# Side-Chain Substitutions in a Nanobody Against Ribosomal Protein L22

The target is the 50S ribosomal protein L22 from a Thermodesulfobacteriota bacterium.

Target sequence: MAKKNDKPYLLMKAVGALEKHRNLNEKEAFRIATVALQAVGLLRPRTQKLTRWGKILQRRMKISRAKRKRK

Starting nanobody, numbered sequentially along the chain: QVQLQESGGGLVQAGGSLRLSCAVSGITVSRYLMYWYRQAPGKQRELVAIIITEVLTDYADSAKGRFTISRDNTKNTVYLQMDNLKPEDTAVYYCNAENPSSSYWGQGTQVTVSS

In silico complex, binder last:
């Protein structure tokens, strides 16, 4: 298994959701999440690297999360 | 030709529920980021929910715990289930489909929540 620190936040969020809501093991969750994110253009084909679009979306989600955690 | 058609809006009492639908033609919803936005009179359009995959979703703080975005790929349709509605949820709700090249919008559906 690749270490979590080496994977994009968007991919790890999708993996976590699959494990939690579909009771998938980590290996299956990574495979399914990778294919799904490639299909919408957030990961490059055949890789787990973000596209430019994927990086933009990831930033928007991280910024929104930070704002929600502020007091 | 790409069309997004929202439906399911209407008048509902506070505490009630509505289910919005966005029927899509000309593109496949599973290949797009799908969003719900809303705009109340005199206010800026704001994000309500996003669905990236069937299990990867996110919500504005005002919607969390009350609204659920989902999709049915066989019907090429996206939904917004809205529960425990409040007067401040009154707005026109818009469906949006986005990929790196394109952004498509529906015409909107009015949701009015009375006290």
């Amino acid at each position: 298994m690749a270490k979590k620190n080496d994977k994009p936040y968007l991919l790890m969020k999708a993996v976590g959701a699959l494990e939690k809501h579909r009771n998938l093991n980590e290996k299956e969750a990574f495979r399914i999440a990778t294919v799904a994110l490639q299909a919408v253009g957030l990961l490059r084909p055949r890789t787990q690297k973000l596209t430019r679009w994927g990086k933009i979306l990831q930033r928007r989600m991280k910024i929104s999360r930070a704002k929600r955690k502020r007091k | 030709q790409v069309q997004l058609q929202e439906s399911g809006g209407g008048l509902v009492q506070a505490g009630g529920s509505l289910r919005l639908s966005c029927a899509v033609s000309g593109i496949t919803v599973s290949r797009y980021l799908m969003y719900w936005y809303r705009q109340a009179p005199g206010k800026q359009r704001e994000l309500v929910a996003i669905i990236i995959t069937e299990v990867l979703t996110d919500y504005a703080d005002s919607a969390k715990g009350r609204f659920t975005i989902s999709r049915d790929n066989t019907k090429n349709t996206v939904y917004l289930q809205m529960d425990n509605l409040k007067p401040e949820d009154t707005a026109v709700y818009y469906c949006n489909a986005e990929n790196p090249s394109s952004s498509y919008w529906g015409q909107g559906t009015q949701v009015t929540v009375s006290s």

Every structure and every outcome described here is computed; none has been measured in a laboratory.

## Round 1: I52L and N99V

This pair, I52L in CDR2 and N99V in CDR3, ranks lower than the starting design, which remains the current lead. In the lead, the binder's Ile52 sits against the target's Leu57 and Met61, while Asn99 only grazes Trp53. The model settles on no dependable arrangement for the pair, so its new contacts cannot be read. Leucine is as greasy as isoleucine but differently branched, and that shape change may matter; the pairing leaves it unproven.

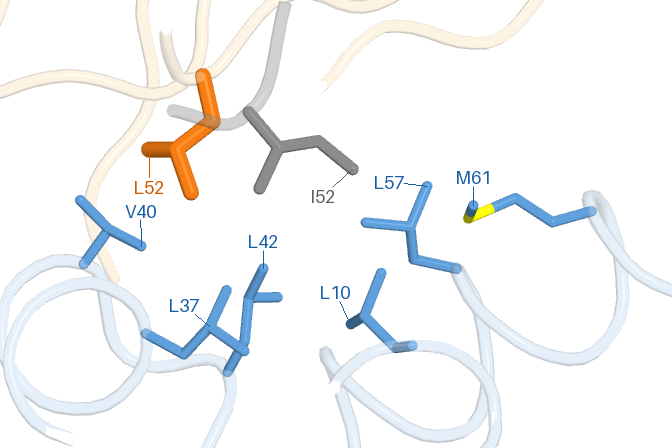
I52L beside the target's Leu57 and Met61, with the old side chain in gray, the new one in orange and the target's residues in blue. Here and below, any dashes link polar atoms that lie close in one sampled model; the discussion ignores those that don't recur across predictions.

## Round 2: E54D and S101R

E54D in CDR2 and S101R in CDR3 together outperform the starting design in silico and become the current lead. The binder's Glu54 formed a salt bridge with the target's Arg22; Asp54, one carbon shorter with the same charge, makes only light contact there. Neither Ser101 nor Arg101 holds a steady contact with the target. The binder's Val55 does gain the target's His21, but these contacts do not really explain the improvement, and neither substitution can claim it alone.

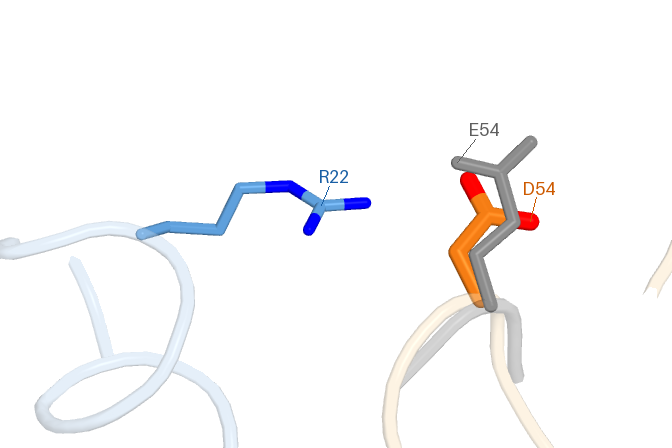
E54D near the target's Arg22.

## Round 3: D54Y

Replacing the new Asp54 with tyrosine ranks far lower, so the current lead keeps its aspartate. Both side chains touch the target's Arg22 only lightly, and the binder's Val55 loses His21. Since this substitution stands alone, the drop belongs to it. A likely reason is charge: an acid near a positively charged arginine is favorable even without a firm salt bridge, and tyrosine is neutral.

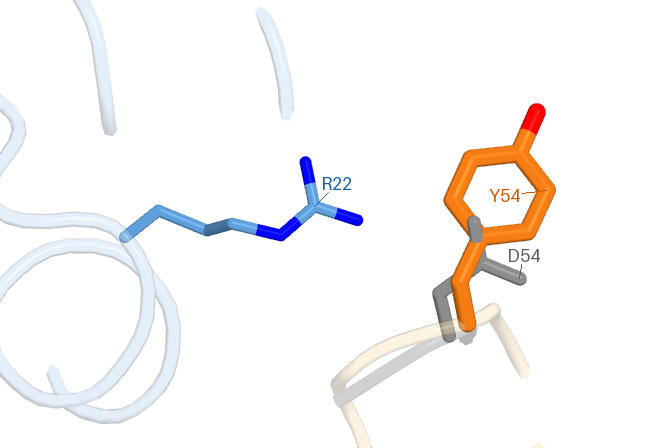
D54Y near the target's Arg22.

## Round 4: Y35D and V55L

Predicted binding is far weaker with Y35D in CDR1 and V55L in CDR2, and the current lead stands. The binder's Tyr35 lightly touched the target's Trp53, Leu57 and Arg60; Asp35 has no steady contact. Val55 lay against Ala17, Leu18, His21 and Arg22, whereas Leu55 keeps only Leu18. Asp58 gains a salt bridge with the target's Arg65, yet this does not rescue the ranking. The bulkier leucine probably fits less well beside these four residues, though Y35D may share the blame.

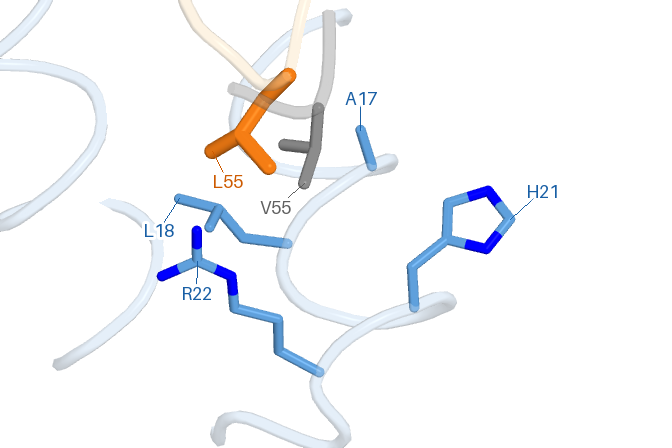
V55L among the target's Ala17, Leu18, His21 and Arg22.

## Round 5: R31G and D58F

With R31G in CDR1 and D58F in CDR2, the design underperforms the current lead, which is kept. The binder's Arg31 had light contact with the target's Ala39 and Val40, and Gly31 has none that is steady. Asp58 brushed Met61 and Arg68; Phe58 instead covers Leu10, Lys13, Ala14 and Met61. The whole binder shifts, however, and Leu33, Ile52 and Val55 each lose a contact. The large ring may win its own contacts at its neighbors' expense, although R31G clouds the reading.

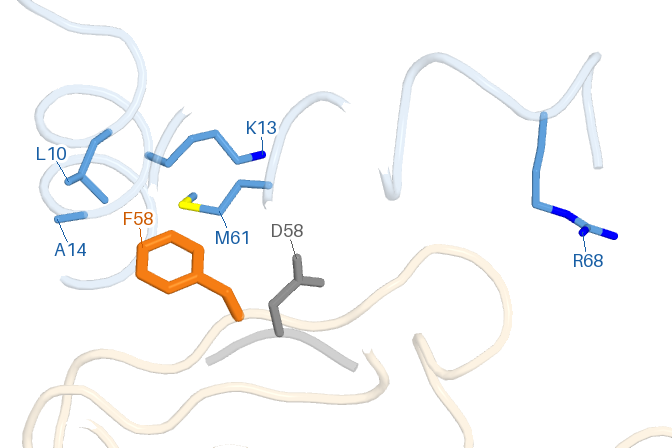
D58F with the target's Leu10, Lys13, Ala14, Met61 and Arg68.

## Round 6: I52F and L56R

These two CDR2 substitutions, I52F and L56R, rank far lower together, leaving the current lead unchanged. The binder's Ile52 rests on the target's Leu57 and Met61, and its Leu56 on Lys13 and Ala14. No trustworthy arrangement emerges for the pair. One plausible problem is charge, since Arg56 would place a positive group near the target's positive Lys13, but the effect of I52F is not separated here.

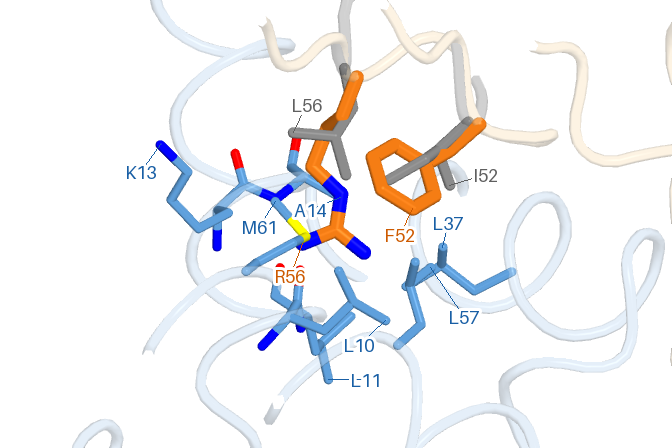
I52F and L56R laid onto the earlier design's pose, near the target's Lys13, Ala14, Leu57 and Met61.

## Round 7: I52T and D54N

The combination of I52T and D54N, both in CDR2, falls far below the current lead, which carries on. Ile52 supplies nonpolar contact with the target's Leu57 and Met61, while Asp54 lies lightly against Arg22. The new arrangement is again too uncertain to interpret. Both substitutions remove something that looks useful: threonine is smaller and more polar than isoleucine, and asparagine lacks aspartate's charge. Their shares cannot be divided.

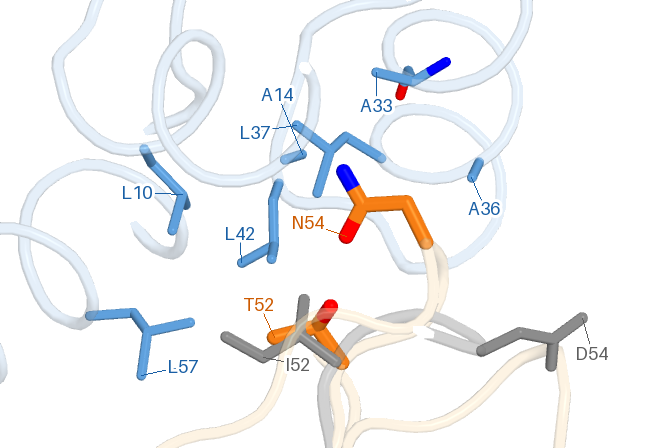
I52T and D54N laid onto the earlier design's pose, with target residues including Ala14, Leu37 and Leu57.

## Round 8: R31Y and E98R

R31Y in CDR1 and E98R in CDR3 rank higher as a pair and are carried forward in a new current lead. The binder's Arg31 merely grazed the target's Ala39 and Val40; Tyr31 sits firmly against Ala39. At position 98, both glutamate and arginine lie against Trp53. The clearest change is therefore at position 31, where a neutral aromatic ring may suit small, nonpolar Ala39 better than a charged chain. The benefit still belongs to the pair.

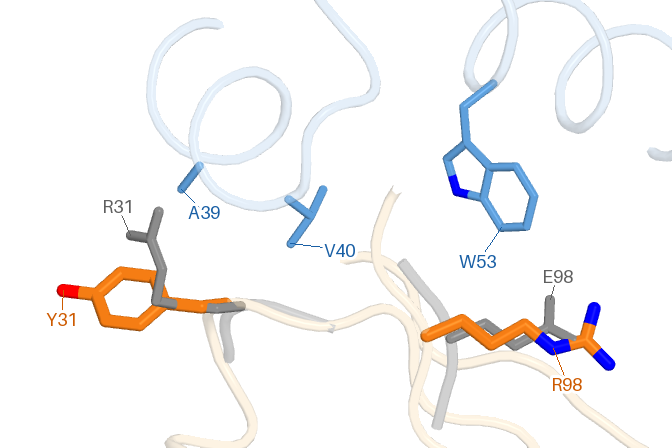
R31Y and E98R near the target's Ala39, Val40 and Trp53.

## Round 9: L33Y and R98K

L33Y in CDR1 with R98K in CDR3 is predicted to bind far more weakly, so the current lead holds. The binder's Leu33 is surrounded by the target's Val40, Leu42, Trp53 and Leu57, and Arg98 rests on Trp53. The model offers no reliable view of the replacements. Tyrosine may be too large and polar for the nonpolar setting around position 33; R98K keeps the positive charge, but its contribution remains unknown.

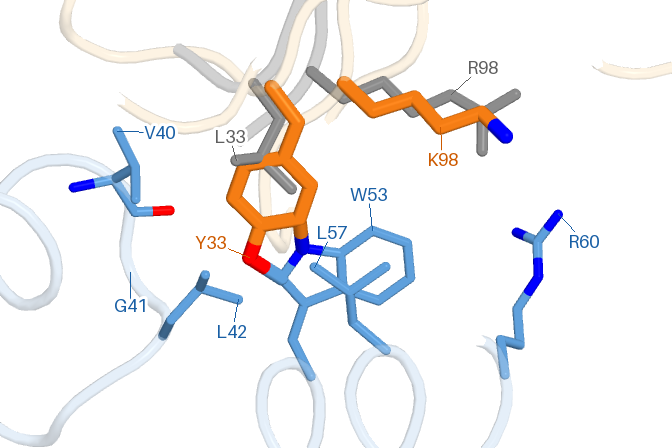
L33Y and R98K near the target's Val40, Leu42, Trp53 and Leu57.

## Round 10: I52F

Alone, I52F ranks far lower, and the current lead retains isoleucine. Curiously, the contact list grows: the binder's Phe52 keeps the target's Leu57 and Met61 and adds Leu10 and Leu42. Contacts alone do not explain the loss. Phenylalanine's bulk may carry a cost that such a list misses, a useful reminder that more contacts need not mean stronger predicted binding.

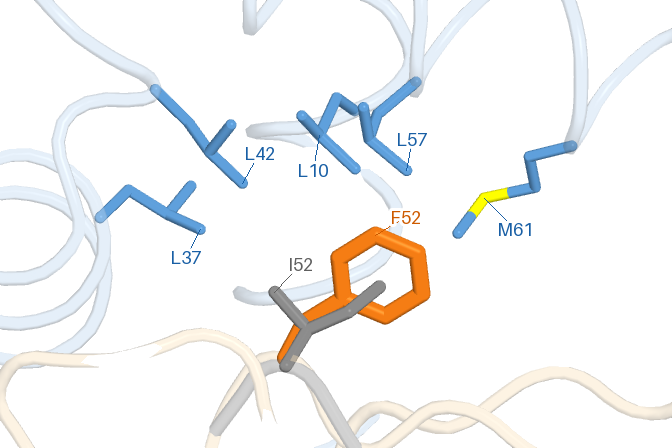
I52F among the target's Leu10, Leu42, Leu57 and Met61.

## Round 11: I50F and L56F

Two phenylalanines in CDR2, I50F and L56F, sharply underperform the current lead, which is retained. The binder's Phe50 gains firm contact with the target's Leu57 and Met61, and Phe56 extends from Lys13 and Ala14 to Leu10, Leu37 and Met61. Meanwhile, Ile52 gives up Leu57 and Met61 for Leu37, and Tyr31 loses Ala39. The added bulk may be crowding Ile52 out of its place, but this round cannot say which ring is responsible.

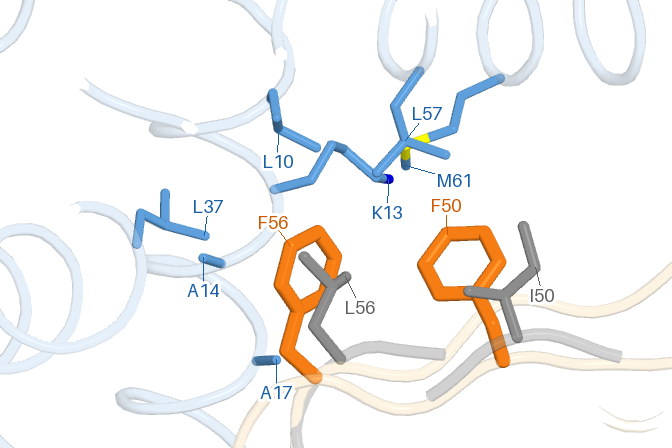
I50F and L56F near the target's Leu10, Lys13, Ala14, Leu57 and Met61.

## Round 12: L33V

L33V, a single substitution in CDR1, outranks the current lead and replaces it. The binder's Val33 retains all four of Leu33's partners on the target: Val40, Leu42, Trp53 and Leu57. The contacts therefore show what is preserved, not what improves. Valine is smaller but still nonpolar, so it may simply fit this greasy setting with less strain.

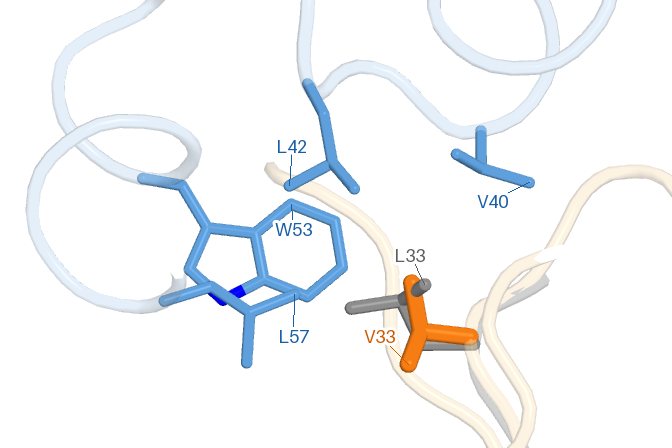
L33V among the target's Val40, Leu42, Trp53 and Leu57.

## Round 13: V55Y and D58Y

V55Y and D58Y, both in CDR2, together rank lower, and the current lead survives. The binder's Tyr55 keeps Val55's neighbors on the target: Ala17, Leu18, His21 and Arg22. Tyr58 still meets Met61 and gains a hydrogen bond to Ser64, but Asp58's salt bridge with Arg68 disappears. Losing that opposite-charge pairing is a reasonable explanation, though V55Y may also contribute. Val33 and Thr53 each lose a contact as well.

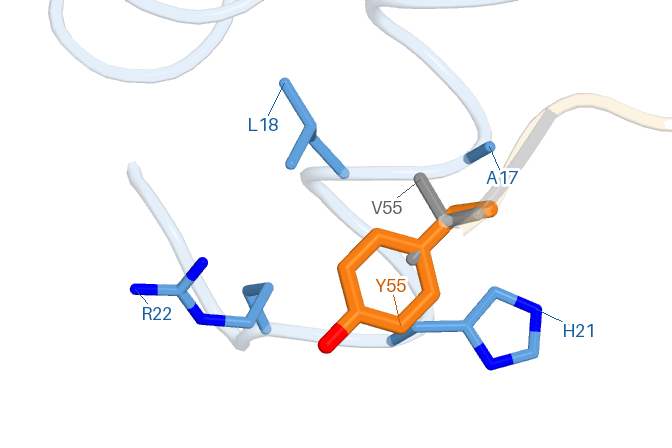
V55Y near the target's Ala17, Leu18, His21 and Arg22.

## Round 14: Y31T and P100K

Y31T in CDR1 and P100K in CDR3 make a weaker design by prediction, so neither enters the current lead. The binder's Tyr31 sits on the target's Ala39, while Thr31 only skims Ala39 and Val40. Pro100 touches Gly41 and Trp53; Lys100 keeps only Trp53. Both positions lose some contact, perhaps because threonine offers far less surface than tyrosine, but the round does not weigh one against the other.

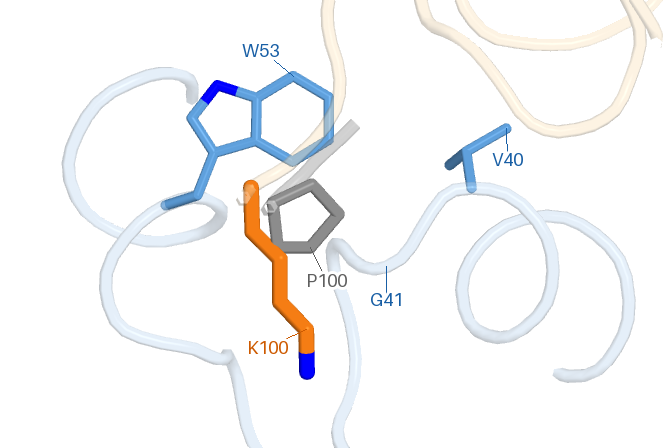
P100K near the target's Gly41 and Trp53.

## Round 15: V55D and L56I

In CDR2, V55D and L56I together rank far lower, and the current lead is unchanged. The binder's Asp55 forms a salt bridge with the target's Arg22 and still meets Leu18, but Ala17 and His21 are lost. Ile56 keeps Ala14 and drops Lys13. A charged group may be poorly suited to a spot partly lined by nonpolar Ala17 and Leu18, even with an arginine in reach; L56I could also be harmful.

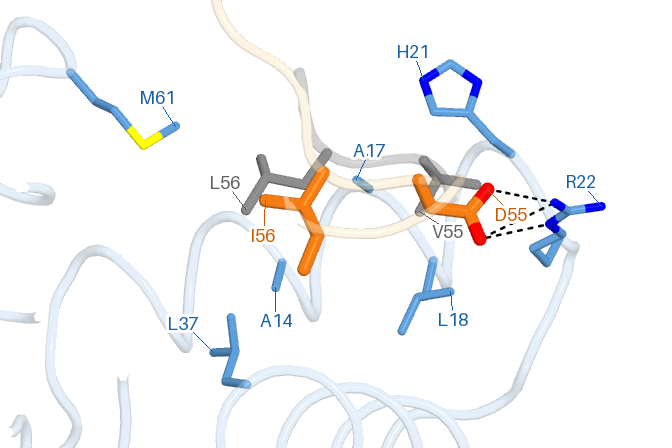
V55D and L56I near the target's Ala14, Ala17, Leu18 and Arg22.

## Round 16: T53V

T53V in CDR2 drops far below the current lead, which keeps its threonine. The binder's Val53 still covers the target's Ala36 and adds Leu37, and Asp61 gains a salt bridge with Lys67. Elsewhere, Ile52 trades Met61 for Leu42, and Val55 loses Arg22. The two side chains are similar in size, so threonine's polar hydroxyl may matter, but the contacts do not establish how.

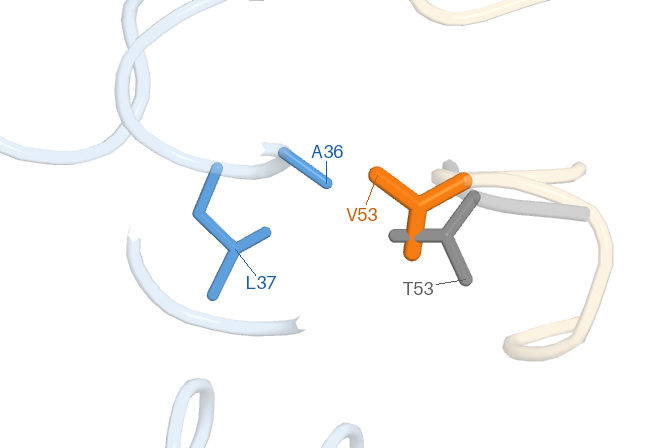
T53V near the target's Ala36 and Leu37.

## Round 17: L56F

Tested alone, L56F also ranks far lower, and the current lead remains in place. The binder's Phe56 keeps the target's Ala14, gains Leu10 and Met61, and loses Lys13. Around it, Val33 loses Leu57 and Ile52 swaps Met61 for Leu42, while Asp61 gains a salt bridge with Arg68. The larger ring probably disturbs its neighbors, costing more than its new contacts return.

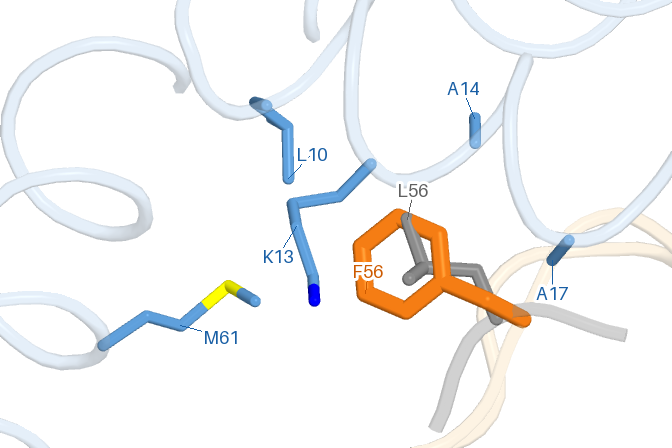
L56F near the target's Leu10, Lys13, Ala14 and Met61.

## The final design

The best design is the lead established by L33V. It carries R31Y, L33V, E54D, E98R and S101R, and ranks far higher than the starting nanobody.

Final nanobody sequence: QVQLQESGGGLVQAGGSLRLSCAVSGITVSYYVMYWYRQAPGKQRELVAIIITDVLTDYADSAKGRFTISRDNTKNTVYLQMDNLKPEDTAVYYCNARNPRSSYWGQGTQVTVSS

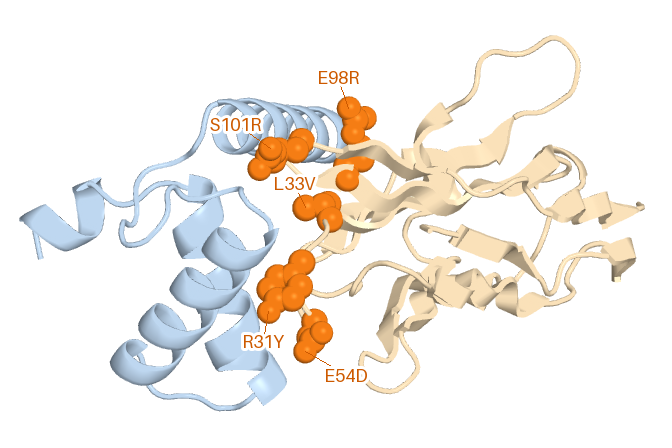
The whole final complex, with the target in pale blue, the binder in pale orange and the side chains that differ from the start as orange spheres.

## What this target wants from a binder

The predictions favor a compact, nonpolar core on the binder. Position 33 does best with valine, which meets the target's Val40, Leu42, Trp53 and Leu57. Position 52 favors isoleucine against Leu57 and Met61; phenylalanine fails there even alone. Leucine at position 56 suits Lys13 and Ala14, and phenylalanine is again a clear loss. Valine at position 55 looks best among Ala17, Leu18, His21 and Arg22, although its alternatives were all tested in pairs.

Around that core, polarity and charge appear to matter. Threonine is favored at position 53, beside Ala36. Aspartate at position 54 clearly beats tyrosine near Arg22, and aspartate at position 58 seems useful beside Arg68, though its replacements never stood alone.

At the edge, tyrosine at position 31 against Ala39, and arginine at position 98 with proline at position 100 against Trp53, belong to the best design, but paired substitutions leave their separate value uncertain. Arginine at position 101 has no steady contact to explain its place.

What to avoid, on these predictions, is bulk that gains contacts by displacing neighbors, and the loss of acids facing the target's arginines. A longer contact list is not, by itself, a better interface.